# Fitting a minibinder to a 2Fe-2S ferredoxin-type domain

This site on a 2Fe-2S ferredoxin-type domain-containing protein mixes nonpolar side chains with charged groups and loop backbone. An 88-residue helical binder must cover the greasy parts without leaving polar groups stripped of water and short of partners.

Target: MTRVRLVWRDADRVATVDVLAGQTVLDAAESADVALPFGCRTGACGTCTARLLDGEVSHRRPPRALKERHLDDGYVLPCIAVPETDARLEVGAAVQADLVPNPWK

Starting binder: GLEEYMREYFRIARRIKRQVKDIDKNGMSPKLEKQFANSLIELYELNGPNYLFIDYIKEQSKKVQREFMRVVEKNPELRAFAEAYKSR

Here is the predicted structure of the unmutated complex.
């Protein structure tokens, strides 16, 4: 069991979730009633994109929504990410804005 | 992939922006309320509790903000938006 701290860039909010062995960050957050962005749940769409601040995760499927430069900058996909250590992730729709324009502006 | 996500996100956002303008100018009607609620459900299904969207709503008139909260509190599927609005 690993502990993952979730930090919202665009809100003054933090949450900690316990992630079972082999469980994705998204599944753990849902089990703890912590809402995170999601779409396809397969790594293809990028809706769930977060940024790894500390610790290590692995993707149980190829993270097709992320380019190599995004992975190098620490972007990860919680819908297919399994923490290998305790970790801190920056989450929420504002993180996607690093990759795509904000349509609300 | 990301390109398809972007197209869908911008499509939904444009529709919501038009609805918000309509609410602000003309007030809410039963038809517009249903359309707006459905658009919010689509947005939630796409990217969950969307704080960029919540910030957009908070920049709107008090009339729009009140109508937004009325709609999301009526709809169990939109509870996360109500919670996000209150916490922000």
């Amino acid at each position: 069991m690993t502990r993952v701290r979730l930090v919202w860039r665009d809100a003054d909010r933090v949450a900690t979730v316990d992630v079972l062995a082999g469980q994705t960050v998204l599944d753990a957050a849902e089990s703890a009633d912590v809402a995170l962005p999601f779409g396809c749940r397969t790594g293809a769409c990028g809706t769930c994109t977060a940024r790894l601040l500390d610790g290590e995760v692995s993707h149980r499927r190829p993270p097709r929504a992320l380019k190599e430069r995004h992975l190098d900058d620490g972007y990860v996909l919680p819908c297919i990410a399994v923490p290998e250590t305790d970790a801190r992730l920056e989450v929420g729709a504002a993180v996607q804005a690093d990759l795509v324009p904000n349509p609300w502006k | 992939g990301l390109e398809e996500y972007m197209r869908e996100y911008f499509r939904i956002a444009r529709r919501i922006k038009r609805q918000v303008k309509d609410i602000d100018k003309n007030g809410m009607s039963p038809k517009l309320e249903k359309q707006f609620a459905n658009s919010l459900i689509e947005l939630y299904e796409l990217n969950g509790p969307n704080y960029l969207f919540i910030d957009y709503i908070k920049e709107q008139s008090k009339k729009v903000q009140r109508e937004f909260m009325r709609v999301v509190e009526k709809n169990p599927e939109l509870r996360a938006f109500a919670e996000a609005y209150k916490s922000r």

All structures here are computer models, and every effect on binding is predicted from them rather than measured. Each mutant is made from, and compared with, the current lead, meaning the best design so far.

## The binder's ends and first helix

Problem: Binder Arg88 rests against target Asp10 and hydrogen-bonds to its backbone. What is the expected effect of Arg88→His?

Solution: Essentially none is expected, and Arg88 stays. Histidine keeps the hydrogen bond and leans on target Ala11, so that bond apparently does not require arginine.

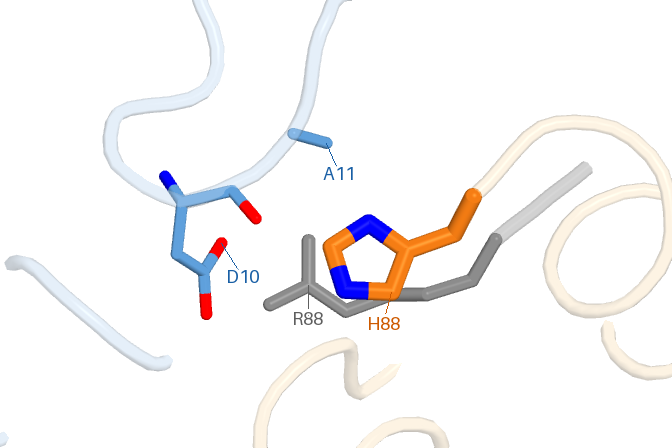
Arg88→His beside target Asp10 and Ala11, with the old side chain gray, the new one orange and target residues blue. Here and below, any dashes link polar atoms that lie close in one sampled model; only those that persist from model to model count as bonds in the text.

Problem: Binder Tyr5 touches target Cys45, Thr47 and Gln96, hydrogen-bonding to the last. What does Tyr5→Arg do to binding?

Solution: It weakens predicted binding. The mutant cannot be placed reliably, but a flexible, charged chain may substitute poorly for the ring.

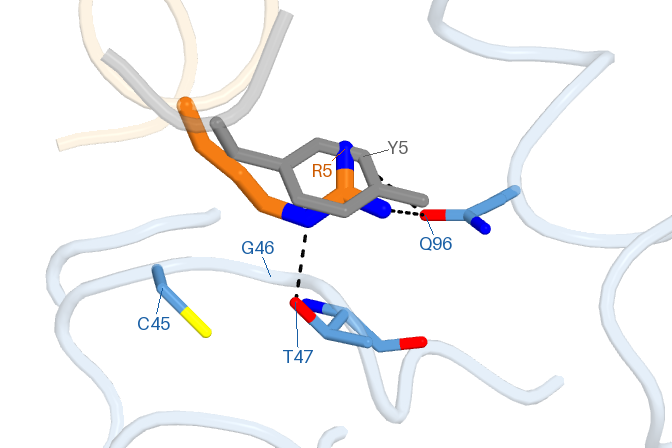
Tyr5→Arg with target Cys45, Thr47 and Gln96.

Problem: Binder Gly1 grazes target Ala44 and Cys45. Does Gly1→Val enhance binding?

Solution: No, it reduces predicted binding. The model settles on no dependable arrangement, so contacts cannot explain the loss.

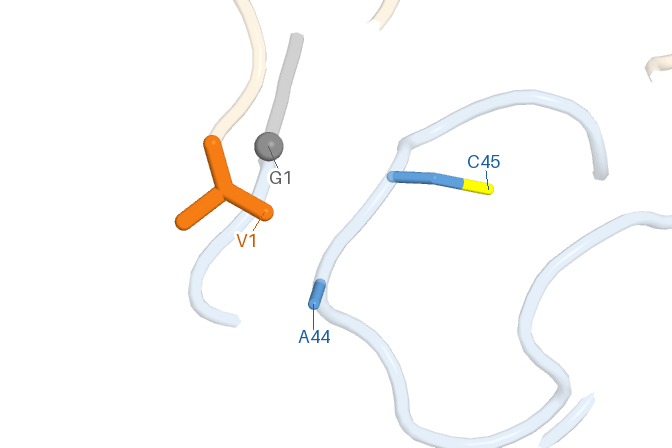
Gly1→Val with target Ala44 and Cys45.

## Across the binder's helical face

Problem: Binder Leu52, in helix 3, lies against target Ala93. Where does Leu52→Lys stand relative to the current lead?

Solution: It is predicted to be ahead, and becomes the current lead. The binder shifts, bringing Lys52 to target Asn102 and binder Leu2 to target Leu99. Binder Tyr5 loses its contact with target Thr47 and its hydrogen bond to Gln96. A charged tip may suit these partly polar surroundings better than leucine does.

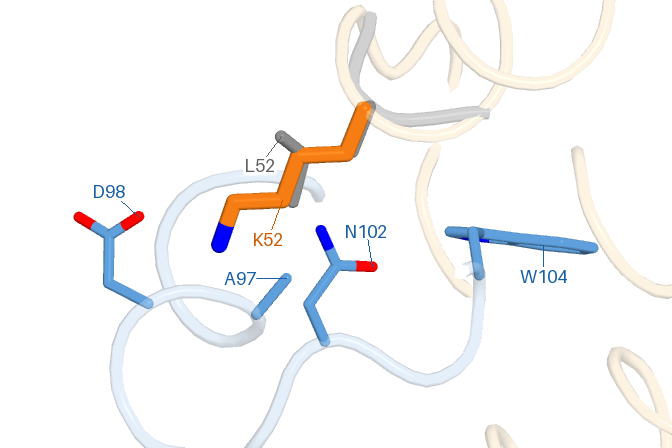
Leu52→Lys, with the old binder overlaid on the new pose, near target Asp98, Asn102 and Trp104.

Problem: Binder Gly1 still skims target Ala44 and Cys45. What does Gly1→Phe do to the interaction?

Solution: It loosens the modelled interaction. The ring only brushes those residues and target Arg64 and Ala65. With valine also unfavorable, glycine's smallness or flexibility may matter.

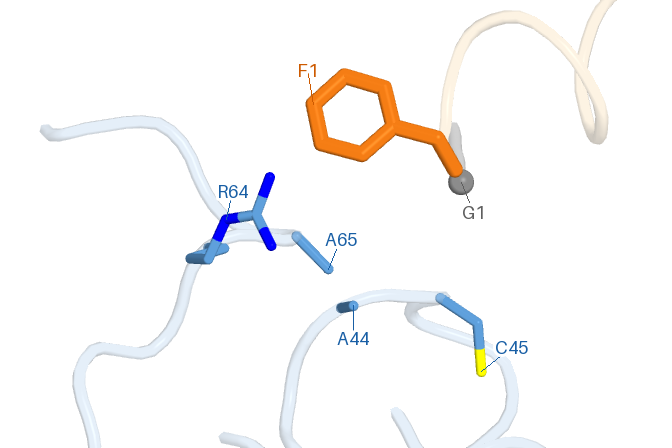
Gly1→Phe with target Ala44, Cys45, Arg64 and Ala65.

Problem: Binder Leu43, in helix 2, presses against target Trp104. Is Leu43→His worse at binding than the current lead?

Solution: Yes, it is predicted to be worse. Histidine still meets Trp104, but its polar ring is probably a poorer partner for the largely nonpolar indole.

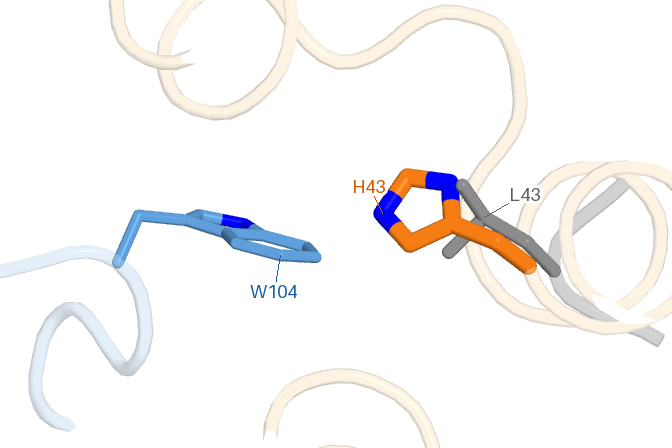
Leu43→His with target Trp104.

Problem: Binder Met6, in helix 1, contacts target Val100. What effect is expected from Met6→Glu?

Solution: It is expected to enhance binding, and joins Lys52 in the current lead. The Val100 contact persists, so contacts alone do not explain the gain. Glutamate may lay its carbons against valine while its charge stays in water.

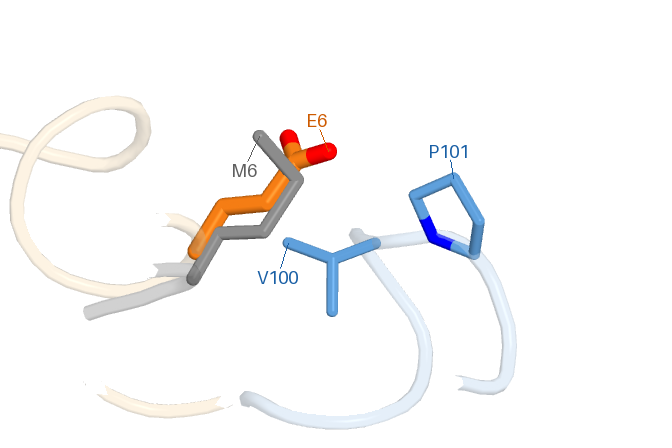
Met6→Glu with target Val100 and Pro101.

Problem: Binder Ala13, in helix 1, nestles against target Pro103 and Trp104. What does Ala13→Ile do to binding?

Solution: It greatly weakens predicted binding. No trustworthy placement emerges, possibly because a branched side chain cannot fit where a methyl group does.

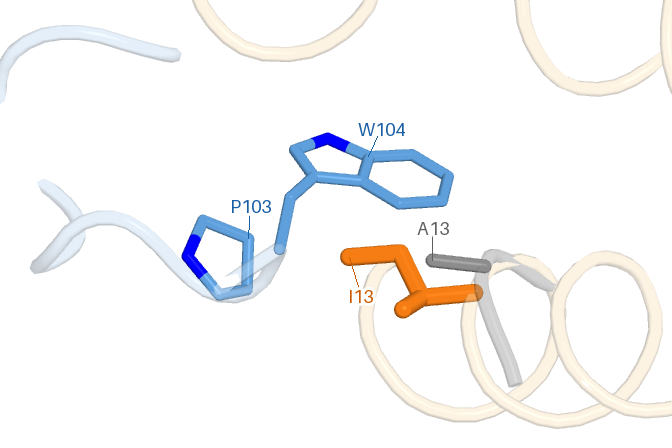
Ala13→Ile with target Pro103 and Trp104.

Problem: Binder Lys52 touches target Asn102. Does Lys52→Trp enhance binding?

Solution: No, predicted binding falls sharply. Tryptophan reaches target Ala97, Pro101, Asn102 and Pro103, while binder Leu2 loses target Val100. Broader contact apparently cannot offset the lost charge or the disturbance elsewhere.

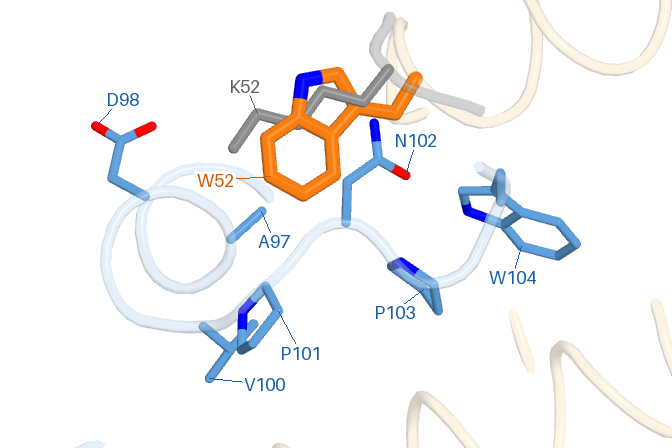
Lys52→Trp with target Ala97, Asp98 and Val100 through Trp104.

Problem: Binder Tyr5 now lies against target Gln96, Ala97 and Val100, hydrogen-bonding to the Ala97 backbone. Where does Tyr5→Ile stand against the current lead?

Solution: It is far behind in predicted binding. Isoleucine retains only Gln96, and binder Leu2 parts from target Val100. Together with the arginine mutant, this suggests a need for tyrosine's combination of ring and hydroxyl.

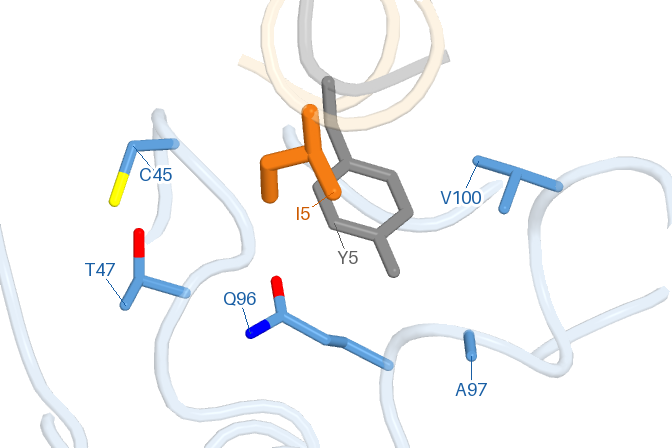
Tyr5→Ile with target Gln96, Ala97 and Val100.

## The binder's second and third helices

Problem: Binder Leu43 remains against target Trp104. What does Leu43→Trp do to the interaction?

Solution: It loosens the computed interaction greatly, and the mutant's placement is uncertain. Since histidine also loses, a moderate aliphatic side chain seems to fit better than a ring.

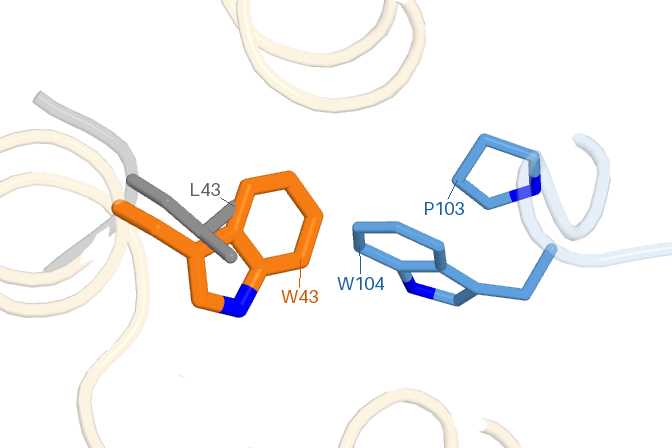
Leu43→Trp with target Pro103 and Trp104.

Problem: Binder Ile41, in helix 2, makes no lasting contact with the target. Is Ile41→Lys worse at binding than the current lead?

Solution: No, it is predicted to be about equivalent, and Ile41 stays. Lysine finds no consistent partner either, which may explain the tolerance, although binder Asn50 gains contact with target Ala94.

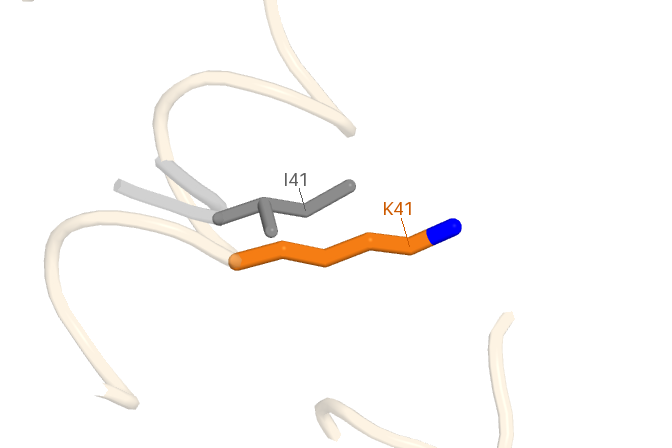
Ile41→Lys, with no target residue near enough to draw.

Problem: Binder Lys52 sits against target Asn102. What is the expected effect of reverting it with Lys52→Leu?

Solution: Binding is expected to diminish greatly. The binder shifts and leucine meets target Ala94. Binder Tyr5 loses its contact and hydrogen bond with target Ala97, and binder Tyr9 loses target Val100. Lysine may therefore help set the position of helix 1 on the target.

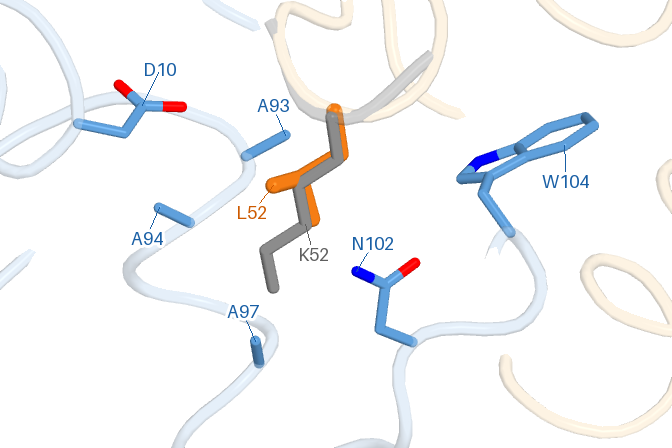
Lys52→Leu, with the old binder overlaid on the new pose, near target Ala94, Ala97 and Asn102.

## Along the target's C-terminal stretch

Problem: Binder Glu6 leans on target Val100. What does Glu6→Ile do to binding?

Solution: It weakens predicted binding severely, leaving no reliable geometry to inspect. Glutamate outperforms both methionine and isoleucine, which suggests that polarity or negative charge helps despite the nonpolar neighbor.

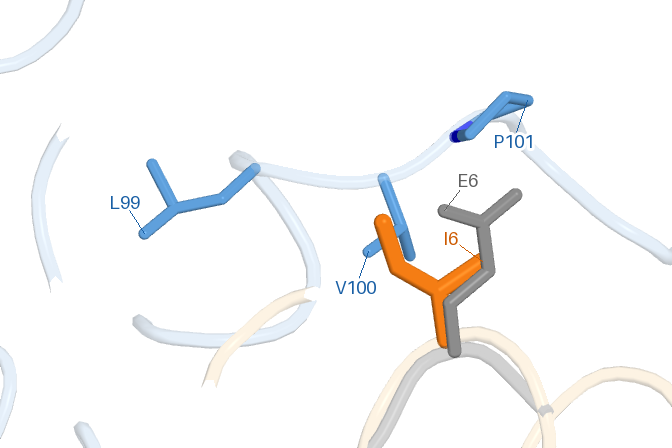
Glu6→Ile, overlaid on the earlier design's pose, with target Leu99, Val100 and Pro101.

Problem: Binder Ile16, in helix 1, flanks target Trp104. Does Ile16→Trp enhance binding?

Solution: No, it reduces modelled binding. The new ring makes only glancing contact with Trp104, perhaps because it cannot settle into isoleucine's space.

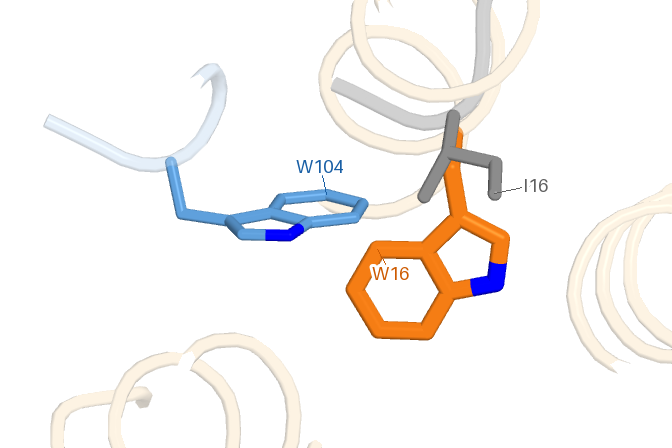
Ile16→Trp with target Trp104.

Problem: Binder Leu2, early in helix 1, contacts target Leu99 and Val100. Where does Leu2→Asn stand relative to the current lead?

Solution: It moves ahead in predicted binding and is carried forward. Asparagine keeps Leu99, gives up Val100, and hydrogen-bonds to target Gln96 and the backbone of target Ala65. These bonds plausibly outweigh the lost nonpolar contact.

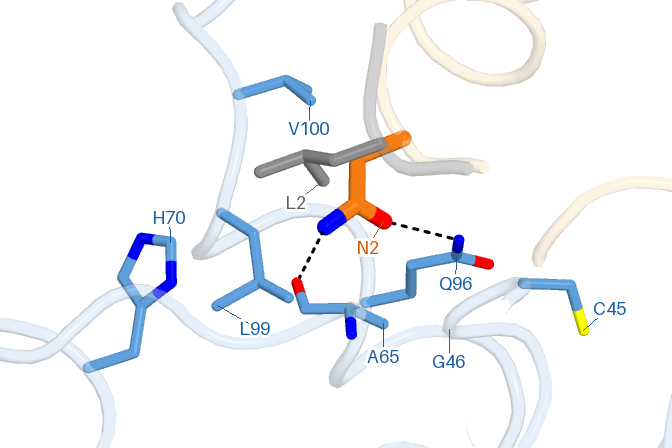
Leu2→Asn with target Ala65, Gln96, Leu99 and Val100.

Problem: Binder Tyr9, in helix 1, spans target Val100, Pro103 and Trp104, hydrogen-bonding to the last. What does Tyr9→Val do to the interaction?

Solution: It loosens the predicted interaction. Only faint contact with Pro103 remains, so valine is probably too short to bridge this stretch.

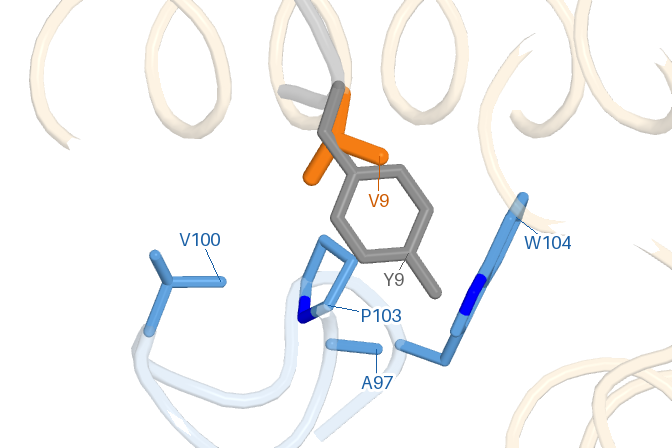
Tyr9→Val with target Val100, Pro103 and Trp104.

Problem: With Asn2 in the binder, its Lys52 forms a salt bridge to target Asp98. Is Lys52→Leu worse than the current lead in this setting?

Solution: Yes, predicted binding is far worse. Leucine touches target Asn102 but cannot pair with Asp98. Binder Asn2 loses its hydrogen bonds, and binder Tyr5 trades its bond to target Ala97 for one to Gln96. Again, lysine appears to support distant contacts.

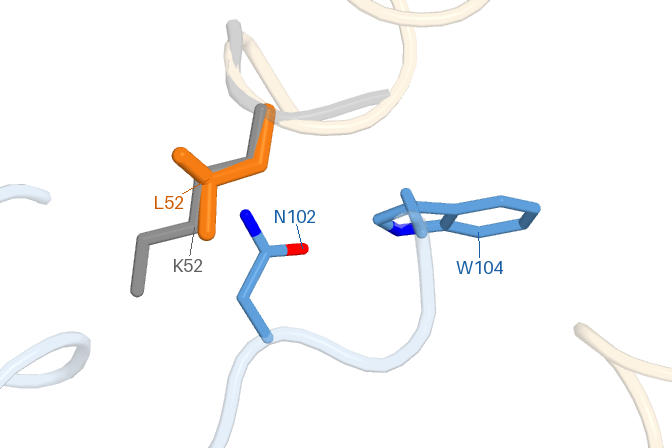
Lys52→Leu, with the old binder overlaid on the new pose, near target Asn102 and Trp104.

## The whole interface

The best design carries Leu2→Asn + Met6→Glu + Leu52→Lys. It is predicted to bind far better than the starting binder, and its interface is modelled with confidence.

Final binder: GNEEYEREYFRIARRIKRQVKDIDKNGMSPKLEKQFANSLIELYELNGPNYKFIDYIKEQSKKVQREFMRVVEKNPELRAFAEAYKSR

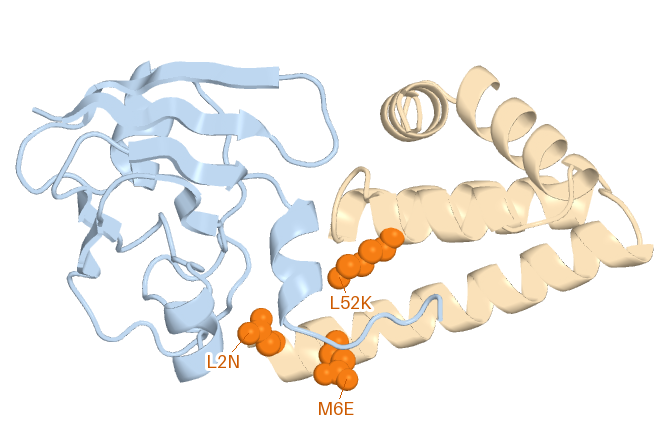
The final complex, with the target pale blue, the binder pale orange and side chains that differ from the start as orange spheres.

The predictions favor a close fit around target Pro103 and Trp104, using binder Tyr9, a small Ala13, and aliphatic Ile16 and Leu43. Binder Phe10, Lys17, Phe53 and Tyr56 also line this patch, although no mutant tests them.

Nearby, they favor polar groups on the binder: asparagine at 2 and tyrosine at 5 for hydrogen bonds, glutamate at 6, and lysine at 52 opposite target Asp98. Binder positions 41 and 88 each tolerate the one change tried. The predictions argue against added bulk at 1, 13 or 16, rings at 43, replacing the tyrosines at 5 or 9, and nonpolar side chains at 6 or 52.